# Reading side-chain substitutions in a minibinder for an AraC-type domain

The target, an AraC-type DNA-binding domain-containing protein from Paraburkholderia: MERISNLLTAQDESCGSVSEAGDSRLSRELDAVEAAKDLMLATLCIGTSIEAVAASIRMSKGHFLRVFKRTTGTTPHSWRLGEKVRSSQRDLQKGDLSLTLIAHKYGFADYAHYSRVFKQVIGTSPSVWQAEATHDAGR

The starting binder, 65 residues long: PSPEEERIFREVLPAFEALAKRDPRAARRALRVIEENEDEDDSAFRNPEFFRELIARLKEILASA

Computed backbone of the complex, before any changes:
């Protein structure tokens, strides 16, 4: 980080008061959150602890939670639940698994839990959504 | 390696393997980020031998994918 006097003399060129160390940290944090999202997306069905995800990007759990919420507006847990629901829609369209088996595939305790989260994210139950989606695909 | 470090290896390696199989370009991006990201304020995550071993294993996974 340059001294304050250097920042003042270069102010017209750099146009800011943000330190170079602060800019690098923010950039690394944004890239780290994107890597964490990729890992969580790849493991929706097998589960990876939030501790392990944070450690893989060299952050404490507490730091990871703060950075993730700052950049995404939500917690890693809630974000992953939303992604589980969206990924389960493909399984619903295929119709090869019962609704209970789909819930278990994504680590929900039971269908009631899956249905509640699905309604929060999508706006309708998995069974209603499946019926509408398969009816449309059948055309 | 500590018991916590061993647990992190056990969880991270399968997660990265899953990513590499599903989307190899995303796995390469994630590895670059992990490799370039310096430890923040937590010195426990700045163990050079743990980090180097982790990176080497992730590279092996990508080479076999």

The site is largely helical. It includes the target's small and nonpolar A35, L39, A42, A52 and A55, the polar D38 and S56, and the loop residues S49 and R58. The binder meets it with helices 1 and 2, the following loop and a little of helix 3.

Every structure and binding outcome here is a computer prediction rather than a measurement. Each mutant is made from, and compared with, the best design so far, called the reference.

## 1. E11R

Binder E11, in helix 1, hydrogen-bonds to the backbone and side chain of target S49 and rests against target A52. With E11R as the only difference, would binding remain the same?

Result: No, predicted binding decreases sharply. The mutant has no reliable bound arrangement. Arginine reverses the charge and cannot accept hydrogen bonds as glutamate does, which probably costs it the link to S49.

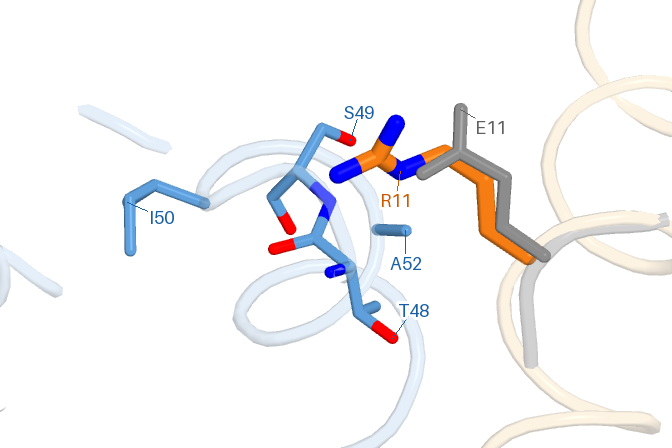
E11R laid onto the reference pose, with the old side chain gray, the new one orange and target T48, S49, I50 and A52 blue. The close-ups each come from a single predicted structure, whose polar contacts are dashed; the discussion ignores those that don't recur across predictions.

## 2. E38D

The binder's loop residue E38 only grazes target R58. How should E38D rank against the reference?

Result: About level in predicted binding, so E38 stays. The shorter aspartate lies against R58 and forms a salt bridge with it. Binder N37 also gains packing there, while binder D42 loses target S60, so the changes may offset one another.

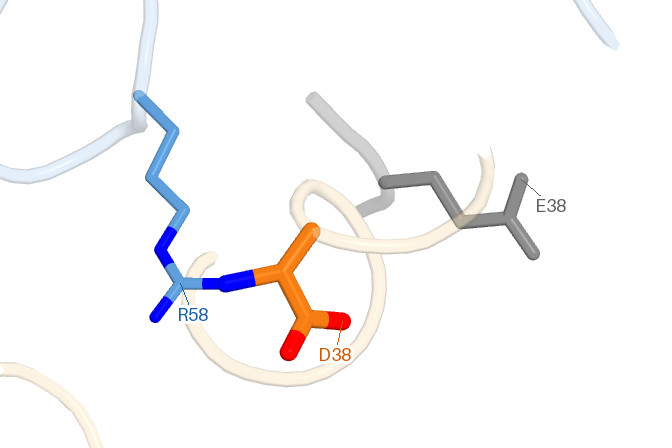
E38D beside target R58.

## 3. A15H

Binder A15, in helix 1, sits just within reach of target L39, A42, T43 and T48. Does binding rise after A15H?

Result: No, it is predicted to fall steeply. The binder can no longer be placed with confidence. A likely explanation is that the space among these target residues fits a methyl group but not a bulky, polar ring.

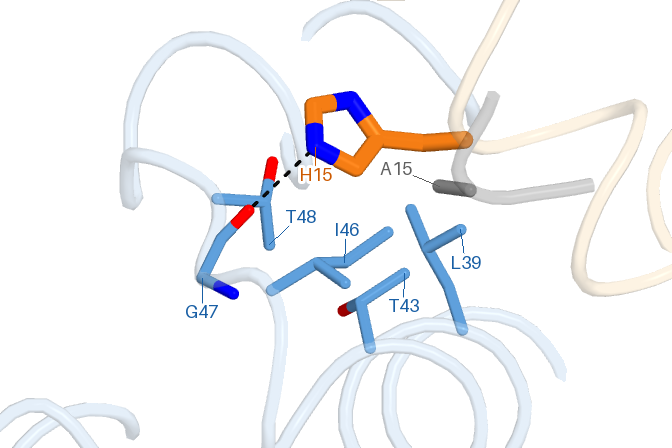
A15H with target L39, T43, I46, G47 and T48.

## 4. L19F

Further along helix 1, binder L19 lies against target D38 and A42. Would L19F make the binder worse or better?

Result: Far worse, by prediction, and its position on the target becomes uncertain. Both side chains are hydrophobic, so the trouble is probably the size and rigid shape of the ring.

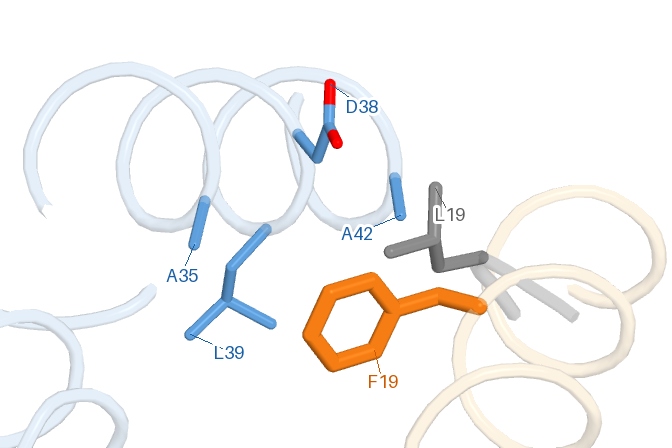
L19F with target A35, D38, L39 and A42.

## 5. I34L

Binder I34, in helix 2, contacts target S56. Would I34L strengthen the grip?

Result: Yes, predicted binding strengthens greatly, and this mutant becomes the reference. Leucine keeps S56 and also reaches target R58. Moving the branch point one carbon outward may let it settle against the arginine's hydrocarbon stem. The gain comes even though binder E11 loses its bond to the backbone of target S49 and binder D42 loses its packing against target S60.

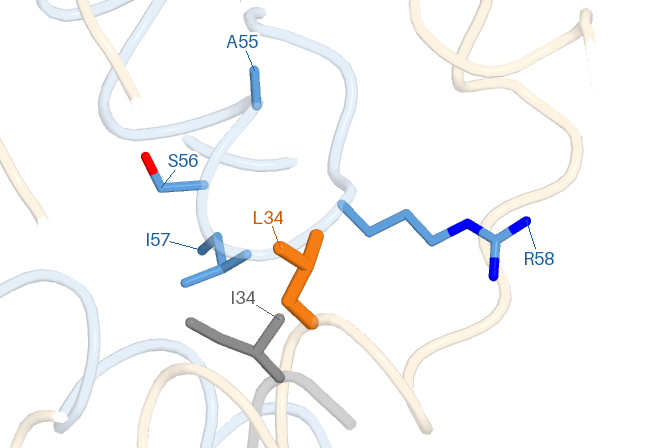
I34L with target A55, S56, I57 and R58.

## 6. L34F

Binder L34 now spans target S56 and R58. If L34F were the only change, would binding remain the same?

Result: Yes, computed binding is about the same, and L34 stays. Phenylalanine touches the same two residues, while binder V12 takes over from I8 against target A55. This position seems to have room for a ring but gains nothing from it over leucine.

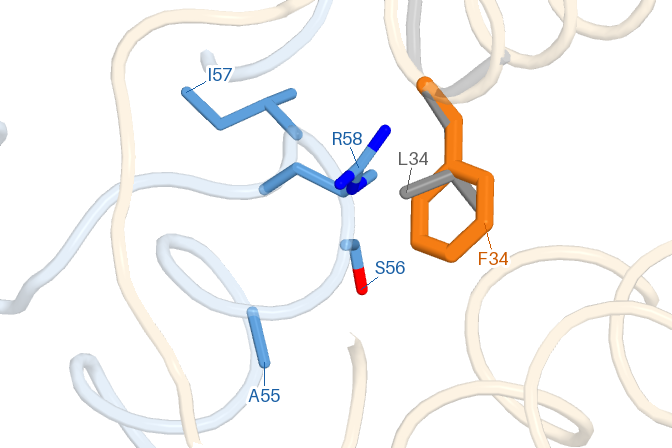
L34F with target A55, S56, I57 and R58.

## 7. A18I

Binder A18, in helix 1, rests on target A42. Where should A18I rank against the reference?

Result: Roughly level in the prediction, so it is not kept. Isoleucine holds A42 and extends to target I46. Elsewhere, binder I8 shifts from target A55 to E51 and A52, binder A15 meets target L39, and binder F45 leaves target R58. Added contact need not mean a better design.

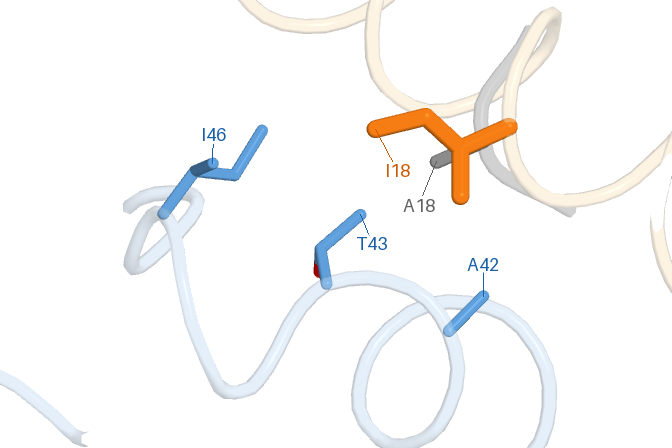
A18I with target A42, T43 and I46.

## 8. D39N

In the binder's loop, D39 hydrogen-bonds to target H63. Does binding rise after D39N?

Result: No, predicted binding stays flat, and D39 remains. Asparagine gives up that bond and only brushes target R58. Binder D42 regains target S60, while binder V12 loses target A52. Neither the negative charge nor the bond to H63 appears essential.

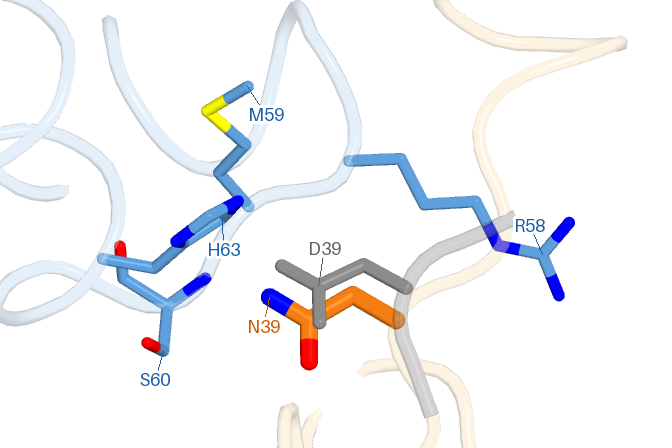
D39N with target R58, M59, S60 and H63.

## 9. E11S

In the current reference, binder E11 hydrogen-bonds to target S49 and touches target A52. Would E11S make binding worse or better?

Result: Much worse, as modelled. Serine still touches A52 but loses the bond to S49, probably because it is too short. New contacts from binder V12, R22 and L34 to target A55, L41 and I57, respectively, do not compensate.

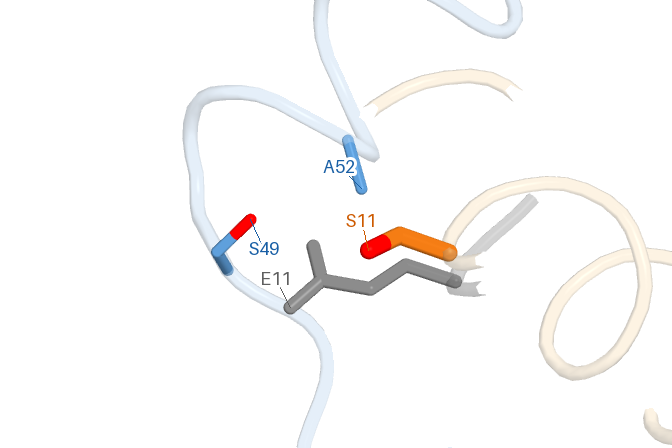
E11S with target S49 and A52.

## 10. V12I

Binder V12, in helix 1, sits against target A52. Would V12I tighten the hold?

Result: No, predicted binding stays roughly where it was, and V12 is retained. Isoleucine covers target A52, A55 and S56. Binder E11 regains the backbone of target S49 and binder A15 meets target L39, but binder I8 loses A55. The extra carbon may partly just replace a neighbour's packing.

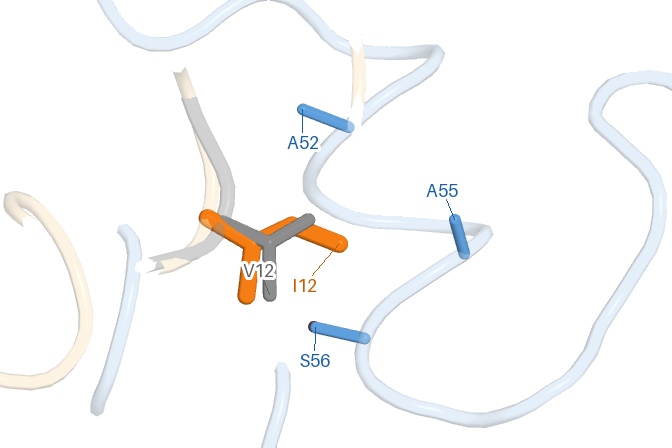
V12I with target A52, A55 and S56.

## 11. A30T

Binder A30, in helix 2, makes only glancing contact with target A35 and S56. With A30T alone, would binding remain the same?

Result: Yes, it is expected to be much the same, so A30 stays. Threonine touches those residues just as lightly, with a mix of contacts gained and lost elsewhere. There appears to be room for a slightly larger side chain, but little for it to do.

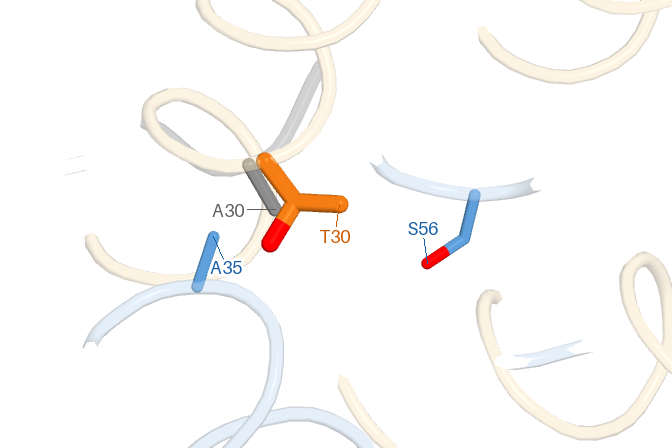
A30T with target A35 and S56.

## 12. E35A

Binder E35, also in helix 2, scarcely reaches target R58. How should E35A rank?

Result: About level with the reference in predicted binding, and it is not adopted. Alanine is similarly peripheral, suggesting that this glutamate contributes little. The backbone of binder F45 gains a hydrogen bond to R58, while binder I8 and V12 lose packing.

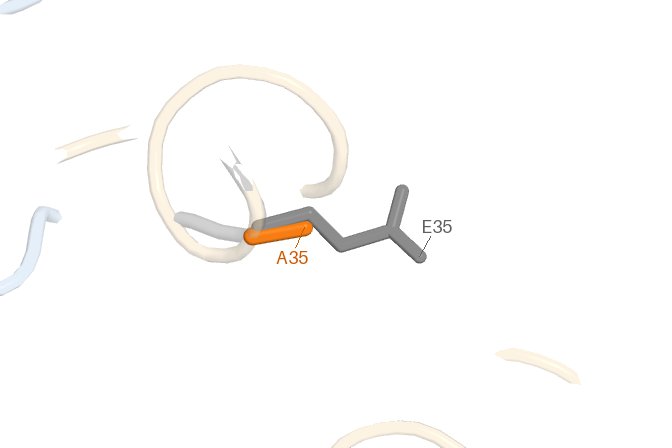
E35A, with no target residue near enough to be drawn.

## 13. R29E

Binder R29, in helix 2, has only faint contact with target D38. Does binding rise after R29E?

Result: No, computed binding drops heavily, leaving no trustworthy model of the complex. Charges act without close packing, so the substitution plausibly turns attraction to D38 into repulsion. The faint contact alone would not suggest so large an effect.

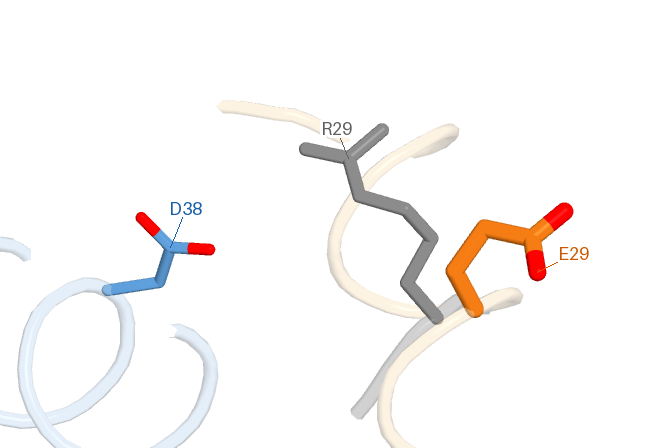
R29E laid onto the reference pose, beside target D38.

## 14. F51Y

From helix 3, binder F51 leans on target R58. Would F51Y make the binder worse or better?

Result: Neither, according to the prediction, so F51 stays. Tyrosine keeps the contact, and its hydroxyl finds no hydrogen-bond partner on the target. Contacts shift around binder I8, E11 and F45, but the shared ring probably does the same job in both designs.

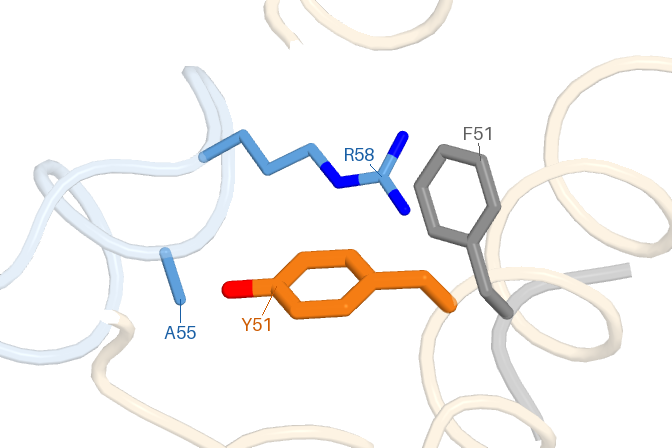
F51Y with target A55 and R58.

## 15. A44P

The binder's loop residue A44 has no consistent contact with the target. Would A44P strengthen the grip?

Result: Yes, predicted binding strengthens, and the reference now carries I34L/A44P. Proline fits against target A55 and M59, and binder E11 recovers its bond to the backbone of target S49. The ring supplies nonpolar surface and may also hold the loop in a shape suited to binding, though this mutant cannot separate the two effects.

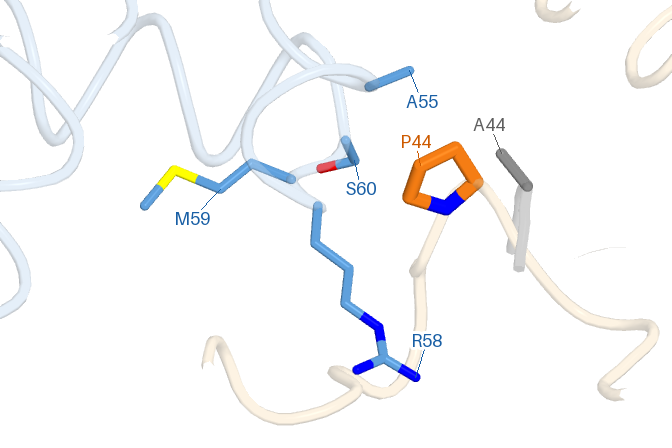
A44P with target A55, R58, M59 and S60.

## 16. D39P

In this reference, binder D39 only skims target R58. If D39P were the sole difference, would binding remain the same?

Result: No, a large decrease is predicted, with no dependable placement of the binder. Since asparagine is tolerated here in an earlier reference, lost charge is an unlikely cause. Proline restricts the backbone and removes its amide hydrogen, which may distort this part of the loop.

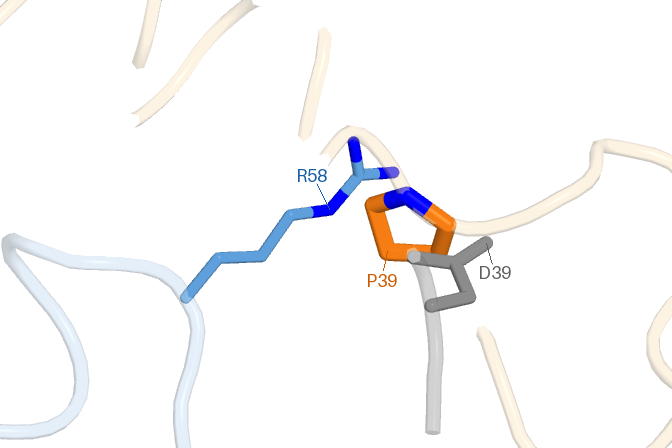
D39P laid onto the reference pose, beside target R58.

## 17. D42T

In the same loop, binder D42 lightly touches target S60. Where should D42T rank against the reference?

Result: Far below it in predicted binding, and the bound arrangement is uncertain. The contacts do not explain this. Aspartate often stabilizes turns by bonding to nearby backbone, a role that branched threonine might fill poorly here.

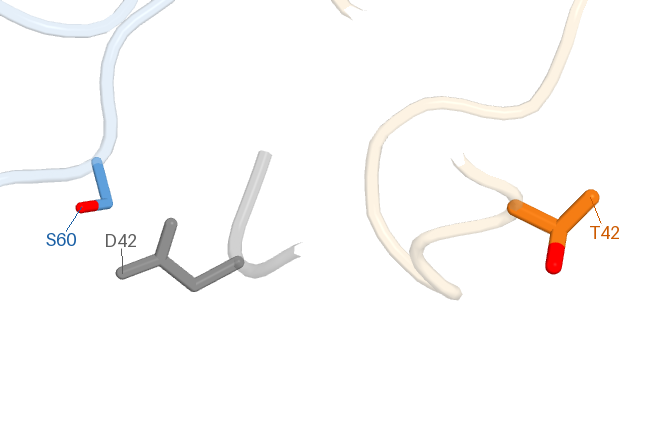
D42T laid onto the reference pose, beside target S60.

## 18. E11K

Binder E11 again bonds to both the backbone and side chain of target S49 and touches target A52. Does binding rise after E11K?

Result: No, it is predicted to fall sharply, and no convincing complex emerges. Lysine has length but, like arginine, cannot accept hydrogen bonds. Together with the serine mutant, this suggests that the position needs both reach and an acceptor.

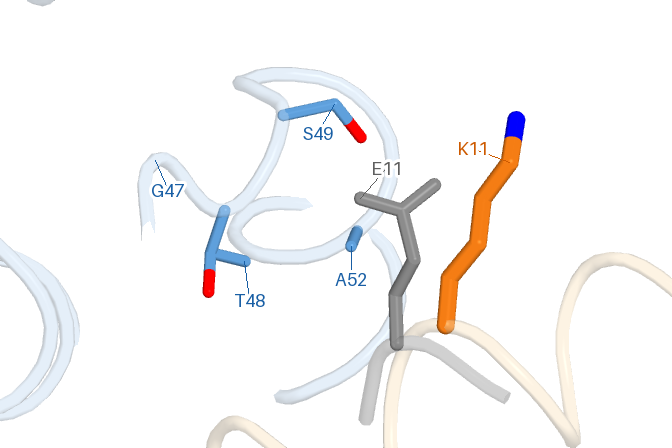
E11K with target G47, T48, S49 and A52.

## What this target wants from a binder

The best design carries I34L/A44P. It is predicted to bind far better than the start, and its interface is modelled with confidence.

Its sequence: PSPEEERIFREVLPAFEALAKRDPRAARRALRVLEENEDEDDSPFRNPEFFRELIARLKEILASA

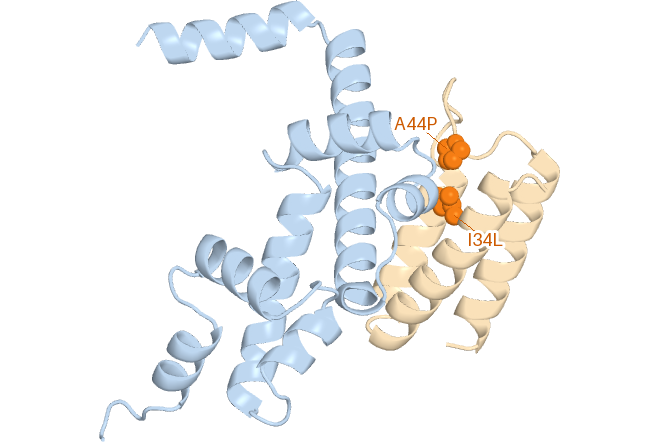
The whole final complex, with the target pale blue, the binder pale orange and the I34L/A44P side chains as orange spheres.

On binder helix 1, the predictions favor glutamate at position 11 to hydrogen-bond with target S49, a small residue at 15, and leucine at 19 against target D38, L39 and A42. Binder I8, F16, A18 and R22 add packing along this face.

Around target S56 and R58, they favor leucine at binder position 34, with phenylalanine about as good, and either phenylalanine or tyrosine serves at 51. Proline at binder position 44 is favored against target A55 and M59. Binder V33 and F45 supply further packing, and binder N37 hydrogen-bonds to target I57 and R58, although no mutant tests these positions.

In the binder, the predictions argue against basic residues or serine at 11, bulky rings at 15 and 19, a negative charge at 29, proline at 39 and threonine at 42. Larger side chains at 12, 18 and 30 bring no clear predicted benefit. Several sensitive positions hardly touch the target, so light contact alone does not make a residue safe to change.